# Substitutions in a minibinder against a Parcubacteria nucleotidyltransferase domain

The target was a polymerase beta nucleotidyltransferase domain-containing protein from the Parcubacteria group. The site combined a helix bearing aromatic residues and arginines with neighboring strands, acidic residues and a further hydrophobic patch.

Target sequence: MEITDKIKNISDKIVAEYKPEKIILFGSFAWGNPTKDSDIDLLVVKKSDKSPFDRVRDVYRIIFSMGGAIDILVYTPEQIERRKKINDPFILKIINEGKLLYAR

Starting binder sequence: MEKETIEKLRERVREELSESRSTEPMSAEIAIGLLAMLLRSFYKRNPGEFPDEEEFKKFKREIIQRFAAEAGDEMNVRELLRKVLKILR

This is the structural model for those sequences.
Amino acid sequence: MEITDKIKNISDKIVAEYKPEKIILFGSFAWGNPTKDSDIDLLVVKKSDKSPFDRVRDVYRIIFSMGGAIDILVYTPEQIERRKKINDPFILKIINEGKLLYAR
Amino acid sequence: MEKETIEKLRERVREELSESRSTEPMSAEIAIGLLAMLLRSFYKRNPGEFPDEEEFKKFKREIIQRFAAEAGDEMNVRELLRKVLKILR
């Protein structure tokens, strides 16, 4: 399976089972020069009252069987706005330079 | 690994533990995957805490190996995070 097909399949499964507002691809597969050891990096945006790590667990359990190194961040829309206000360079780079895979 | 780096990681884990309300169990396989993800997230936010990526990967393998040796069949997120804190002492 080609890596772009795998990324699409992961995104589709998260959309179907978690129903996020957005999924953004970042890291080497979005803006770098990926190697065979590179992680697939995804930012999932979803309104939730759960803690950051509990949200990651909920998404990871959906896709863990698809294999490979997949890194999941799950932010709420409110957390995105707070990070933009403080000019968080990590979040700004993802938002501004990442590849939008899904938007509701 | 520097004591200061370990303490930064412990603080990150303590923060996640203080916020978690999860009681849903998960398999050890999923728990190990979540731990690997937590460690990679820490490295991405703090790359200067390690000399290079290979030293981080060695650290990650060691932590995961120690975690796996004590993992039961199932645990929740809070139990995972508590075990990680014990390993990082």

The 89-residue binder met this site mainly through helix 2 and the preceding loop, with additional contacts from helices 1 and 4. All structures and binding outcomes came from computation rather than measurement. Each mutant was built on and compared with the reference, the best design up to that point.

## The arginine patch, strands and F90 region

E24H replaced a binder loop glutamate that formed salt bridges with target R57 and R61, close to the like-charged D58. The prediction flagged it as probably looser than the reference, and it was dropped. Histidine packed on target R57, but this apparently did not compensate for the lost charge pairing.

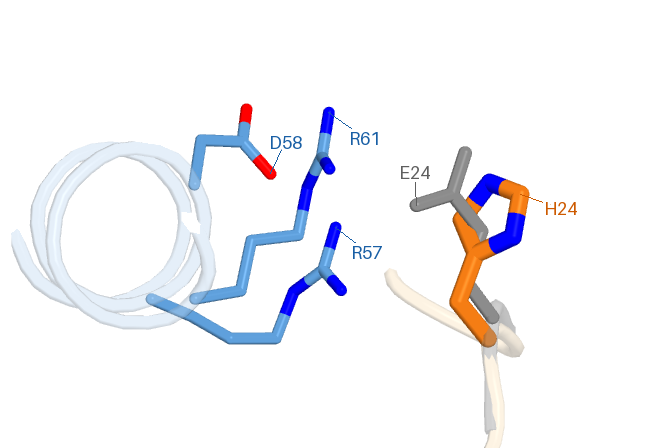
E24H beside target R57, D58 and R61, with the old side chain gray, the new one orange and target residues blue. These views use one predicted model apiece and draw its polar contacts as dashes; some don't hold up in repeat predictions, and the text doesn't count them.

S41I changed a helix 2 serine that only grazed target L73. It was predicted to stabilize the complex, and the mutant became the reference. Isoleucine packed on target D71 and L73, and the backbone of binder P25 gained a hydrogen bond to target R61. The larger, nonpolar side chain probably filled space that serine had left against the strand.

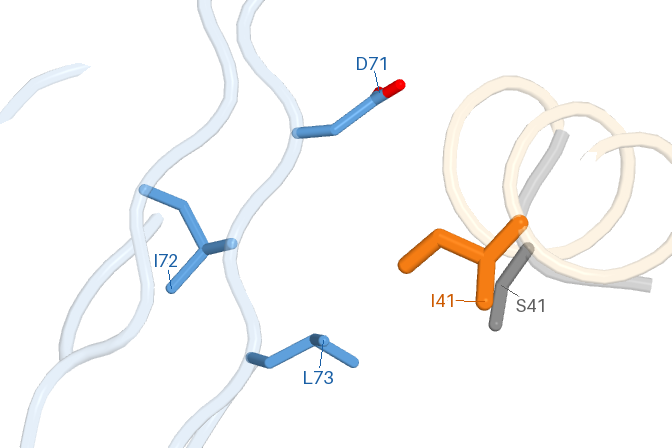
S41I beside target D71, I72 and L73.

R45Y replaced a helix 2 arginine that hydrogen-bonded to target Y75, paired with D88 and packed on F90. In its presence, modelled binding appeared diminished, so arginine was retained. Tyrosine preserved the target Y75 and F90 contacts but could not form the salt bridge, a likely cause of the decline. Binder I41 also lost its packing on target D71.

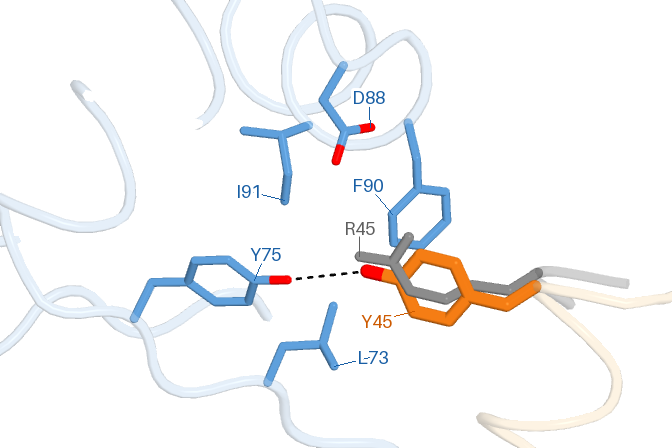
R45Y among target L73, Y75, D88, F90 and I91.

## Around target F53 and D54, and helix 3

L81I altered a helix 4 leucine that packed on target F53. Its predicted binding was probably indistinguishable from that of the reference, and it was not adopted. Isoleucine made no stable target contact, and binder L38 also lost touch with target F53, suggesting some tolerance in the packing around this ring.

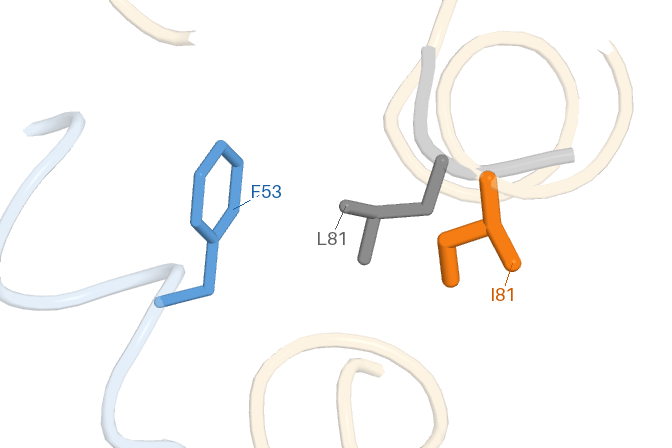
L81I near target F53.

The next mutant combined S20I, at a binder loop serine hydrogen-bonded to target D54, with R45Y, at the arginine contacting target Y75, D88 and F90. The pair was predicted to destabilize the complex greatly and was discarded. Binder I20 merely brushed target S51, F53 and D54, while the Y45 and I41 contacts changed as before. Because R45Y alone had cost less, losing the serine hydrogen bond probably added to the penalty.

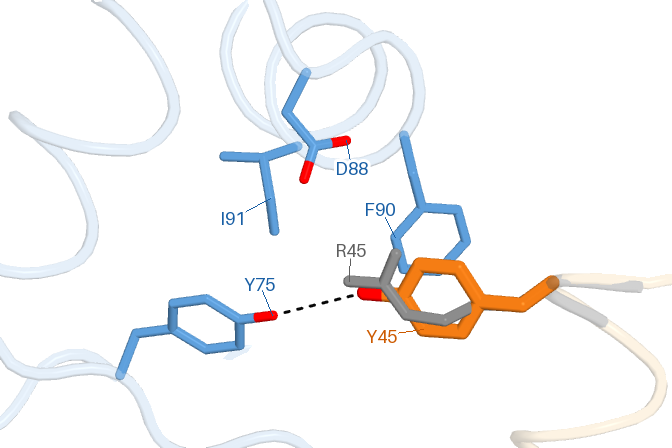
R45Y in the S20I/R45Y mutant, with target Y75, D88, F90 and I91.

S20K replaced the same serine, the partner of target D54, on its own. With lysine present, modelled binding appeared sharply diminished, and the reference stood. Lysine formed no salt bridge with target D54 and only skimmed S51. Binder I41 and V77 also lost their packing on target D71 and R57, respectively. Both replacements at position 20 suggested that a short hydrogen-bond donor suited the geometry there.

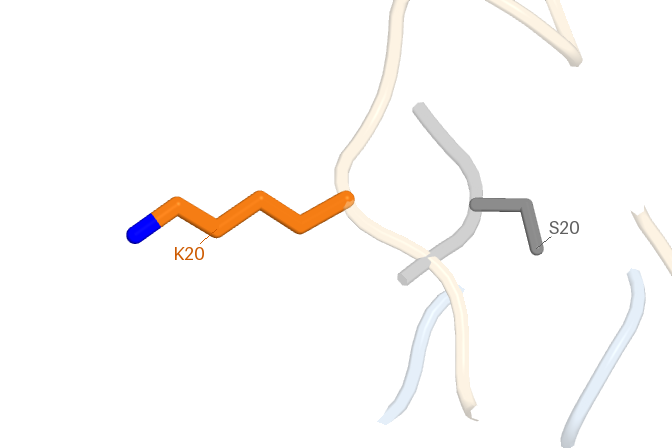
S20K, with the previous binder laid onto the new pose and no target residue close enough to draw.

K58R exchanged a lysine in binder helix 3 that had no persistent target contact. It was flagged as probably equal to the reference in predicted affinity and was not kept. Arginine likewise made no lasting contact, consistent with a conservative change away from the interface.

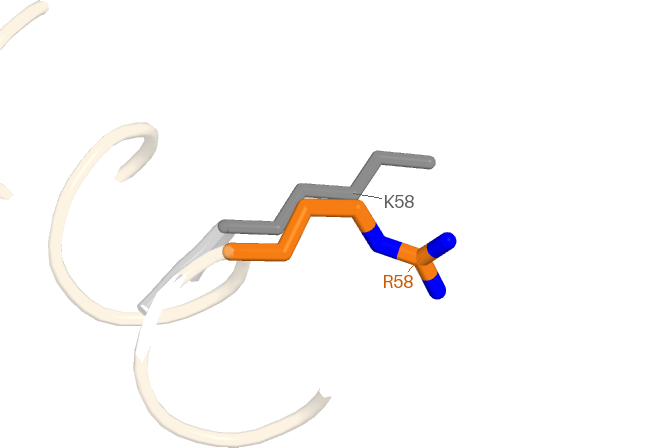
K58R, with no target residue close enough to draw.

## The helical face from target P52 to F64

L34R replaced a helix 2 leucine packed against target V56, R57 and Y60. The computed outcome was a strong destabilization of the complex, and leucine was retained. The mutant could not be placed reliably on the target, so its contacts were unknown. A long, positive side chain was presumably hard to accommodate against hydrophobic surface beside target R57.

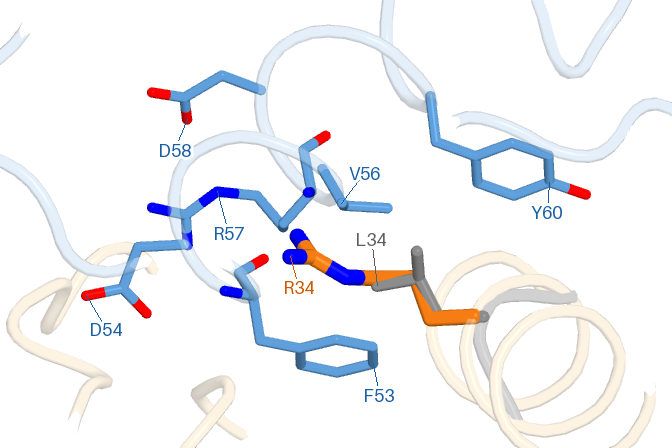
The L34R mutant laid onto the earlier design's pose, with target F53, D54, V56, R57, D58 and Y60.

E19M and I30F were introduced together. Binder E19, in helix 1, had lightly touched target S51 and P52, while I30, in helix 2, had packed on target Y60 and F64. In their presence, predicted binding appeared enhanced, and both entered the reference. Methionine packed on target P52, and phenylalanine reached target R57 and R61 as well as Y60 and F64. Binder E24 was no longer close to target D58, while the P25 hydrogen bond and the packing of L34 on target V56 disappeared. Broader nonpolar coverage plausibly explained the gain, but neither substitution was tested alone.

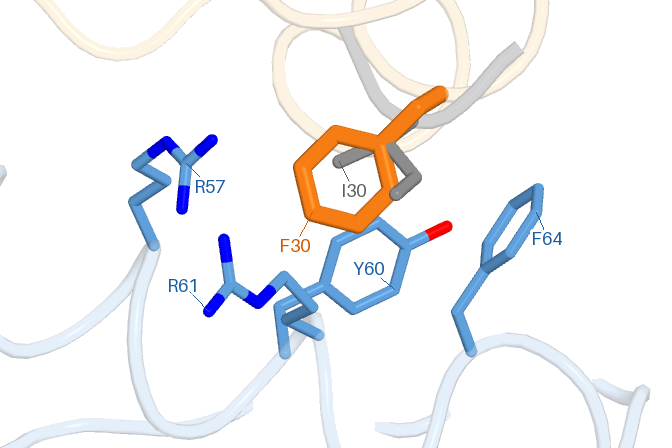
I30F beside target R57, Y60, R61 and F64.

E29K reversed the charge of a helix 2 residue that packed on target F64. The prediction marked it as probably indistinguishable from the reference, which was unchanged. Lysine also packed on target F64, and binder E24 again lay near target D58. The contact probably relied on the aliphatic stretch common to both side chains.

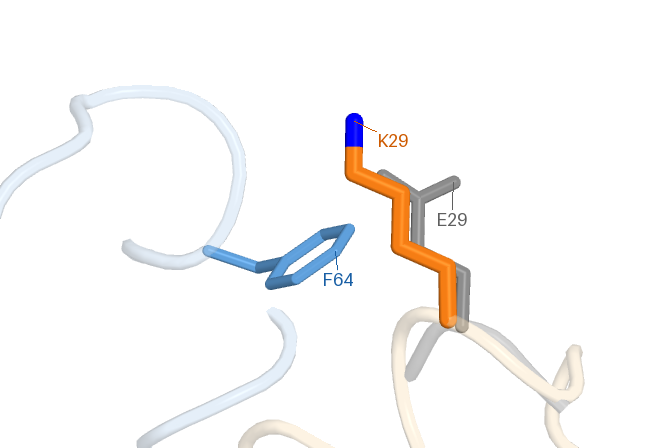
E29K beside target F64.

E24W revisited the binder's loop glutamate, which in this reference made only marginal contact with target R57. It was predicted to destabilize the complex and was set aside. Tryptophan packed on target R57 and R61, yet, as with histidine, added packing brought no benefit. A negative charge near these arginines may have mattered even without a persistent salt bridge.

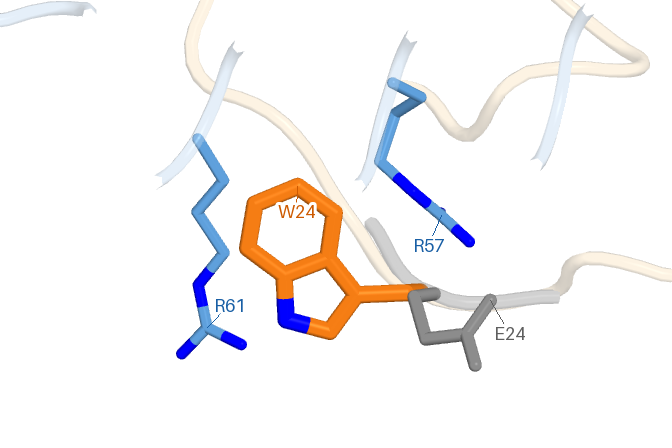
E24W beside target R57 and R61.

E29K, at the residue resting on target F64, was then paired with A71V, at a binder loop alanine with no consistent target contact. Modelled binding appeared essentially unaffected, and neither was carried forward. Lysine again packed on target F64, and valine remained outside the interface. Binder I41 lost its packing on target D71 without evident cost.

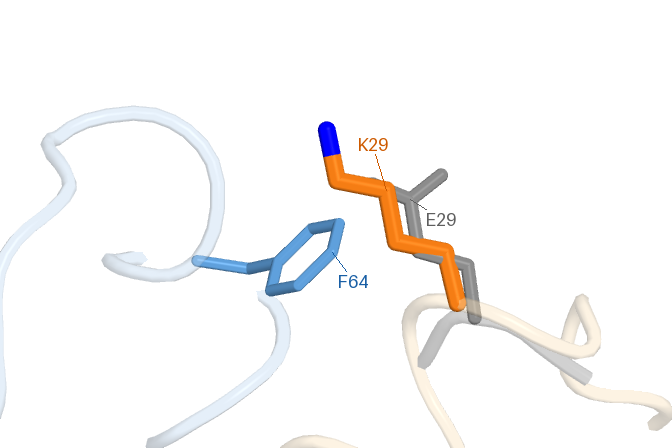
E29K in the E29K/A71V mutant, beside target F64.

## Central helix 2 and the periphery

M37Y and K44I changed helix 2 together. Binder M37 had packed on target Y60, D71 and I72, while K44 had formed salt bridges with target D39, D41 and D71 and packed on D41. The mutant was flagged as probably far looser than the reference in predicted binding and was discarded. Tyrosine packed on target Y60, I70 and I72 and hydrogen-bonded to the I70 backbone, while isoleucine packed on target D71 and F90. Binder L80 gained contact with target F53, and I41 lost contact with target D71. Removing a positive charge from the acidic cluster was a plausible cause, although the bulk of tyrosine could also have contributed.

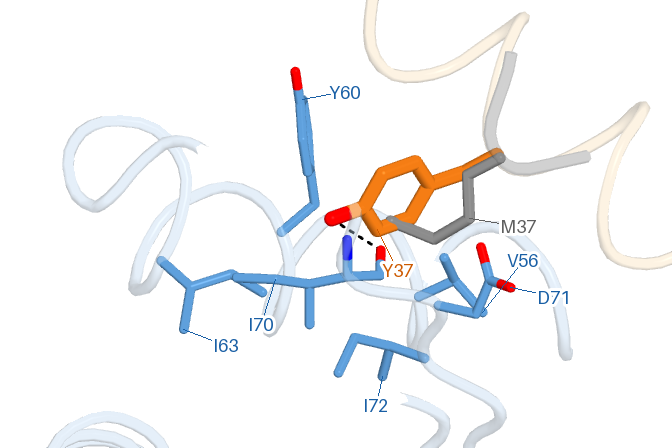
M37Y among target V56, Y60, I63, I70, D71 and I72.

M37I alone replaced the methionine lying against target Y60, D71 and I72. It was computed to stabilize the complex and joined the reference. Isoleucine packed only on target Y60, while binder L34 regained target V56. The contacts did not readily explain the gain, though a shorter, less flexible side chain may have let its neighbors seat better.

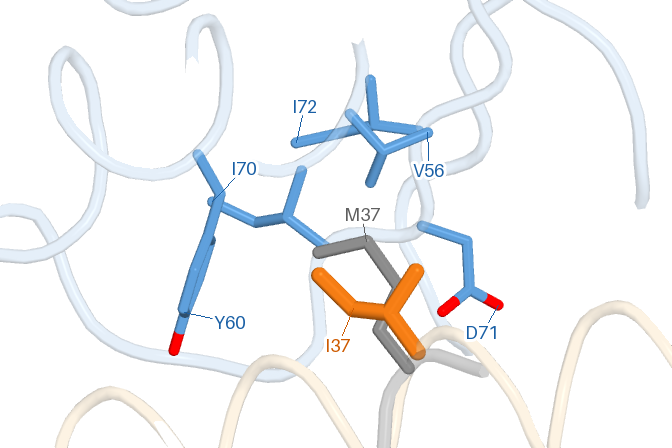
M37I among target V56, Y60, I70, D71 and I72.

E15K and R21K altered a helix 1 glutamate without stable target contact and a binder loop arginine whose backbone hydrogen-bonded to target D54. In their presence, predicted binding appeared unaffected, and neither was adopted. Binder K15 made no regular contact, and K21 kept the hydrogen bond, as expected for a main-chain interaction.

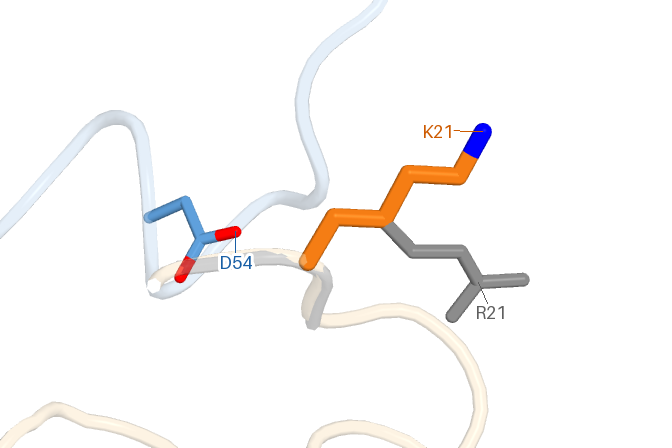
R21K beside target D54.

L38M replaced a helix 2 leucine that packed on target F53. Its computed affinity was probably indistinguishable from that of the reference, so leucine stayed. Methionine made the same contact, suggesting that either nonpolar side chain sufficed.

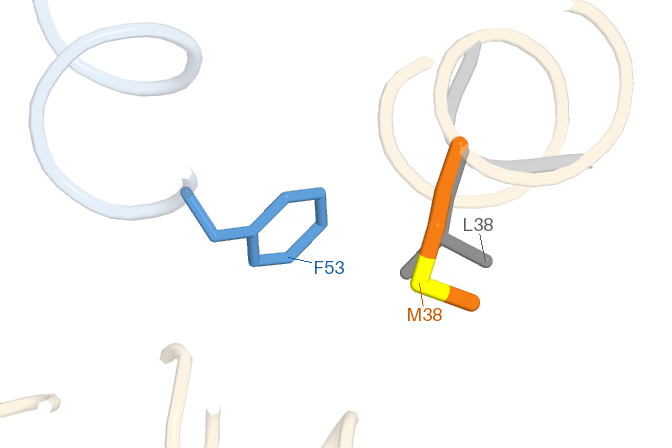
L38M beside target F53.

G48W changed a binder loop glycine that had no sustained target contact. It was predicted to leave the complex about as stable as before and was not kept. Tryptophan found no steady partner on the target, so its bulk apparently added nothing.

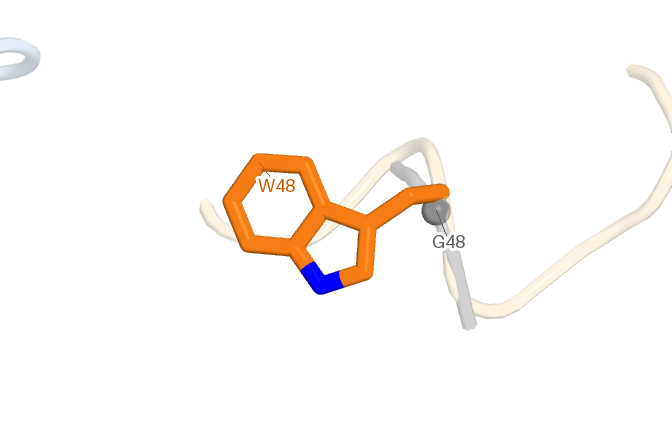
G48W, with no target residue close enough to draw.

## The interface as a whole

The best design carried E19M, I30F, M37I and S41I. Its interface was modelled with confidence, and its predicted binding was far better than that of the starting binder.

Final binder sequence: MEKETIEKLRERVREELSMSRSTEPMSAEFAIGLLAILLRIFYKRNPGEFPDEEEFKKFKREIIQRFAAEAGDEMNVRELLRKVLKILR

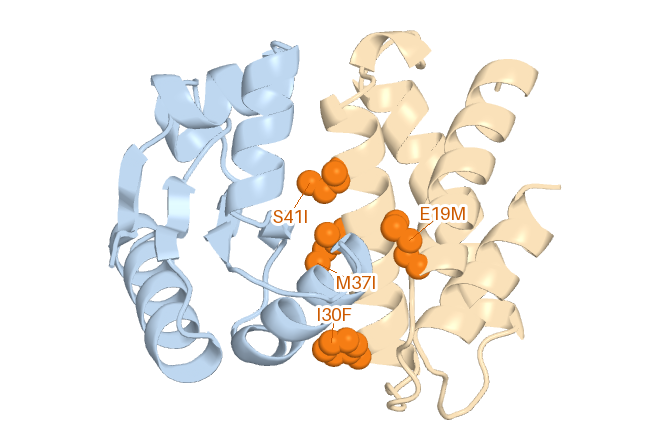
The final complex, with the target pale blue, the binder pale orange and side chains differing from the start as orange spheres.

The predictions favored a nonpolar face on binder helix 2, with L34 against target F53, V56, R57 and Y60, I37 against Y60, and I41 against D71 and L73. They also favored binder F30 on the target's R57–F64 stretch and M19 on target P52, taken as a pair. Binder E16, L38, V77 and L81 surrounded target F53, with some latitude at positions 38 and 81.

Around this core, the predictions favored a small hydrogen-bond donor at binder position 20 for target D54, an acidic residue at 24 near target R57 and R61, and arginine at 45 for target D88. Binder R40 and K44 complemented the target's aspartate cluster, although neither was tested alone. The changes to avoid, by these predictions, were arginine at 34, larger residues in place of S20, aromatic replacements for E24 or R45, and the M37Y/K44I combination. Substitutions at positions without target contact offered no predicted gain.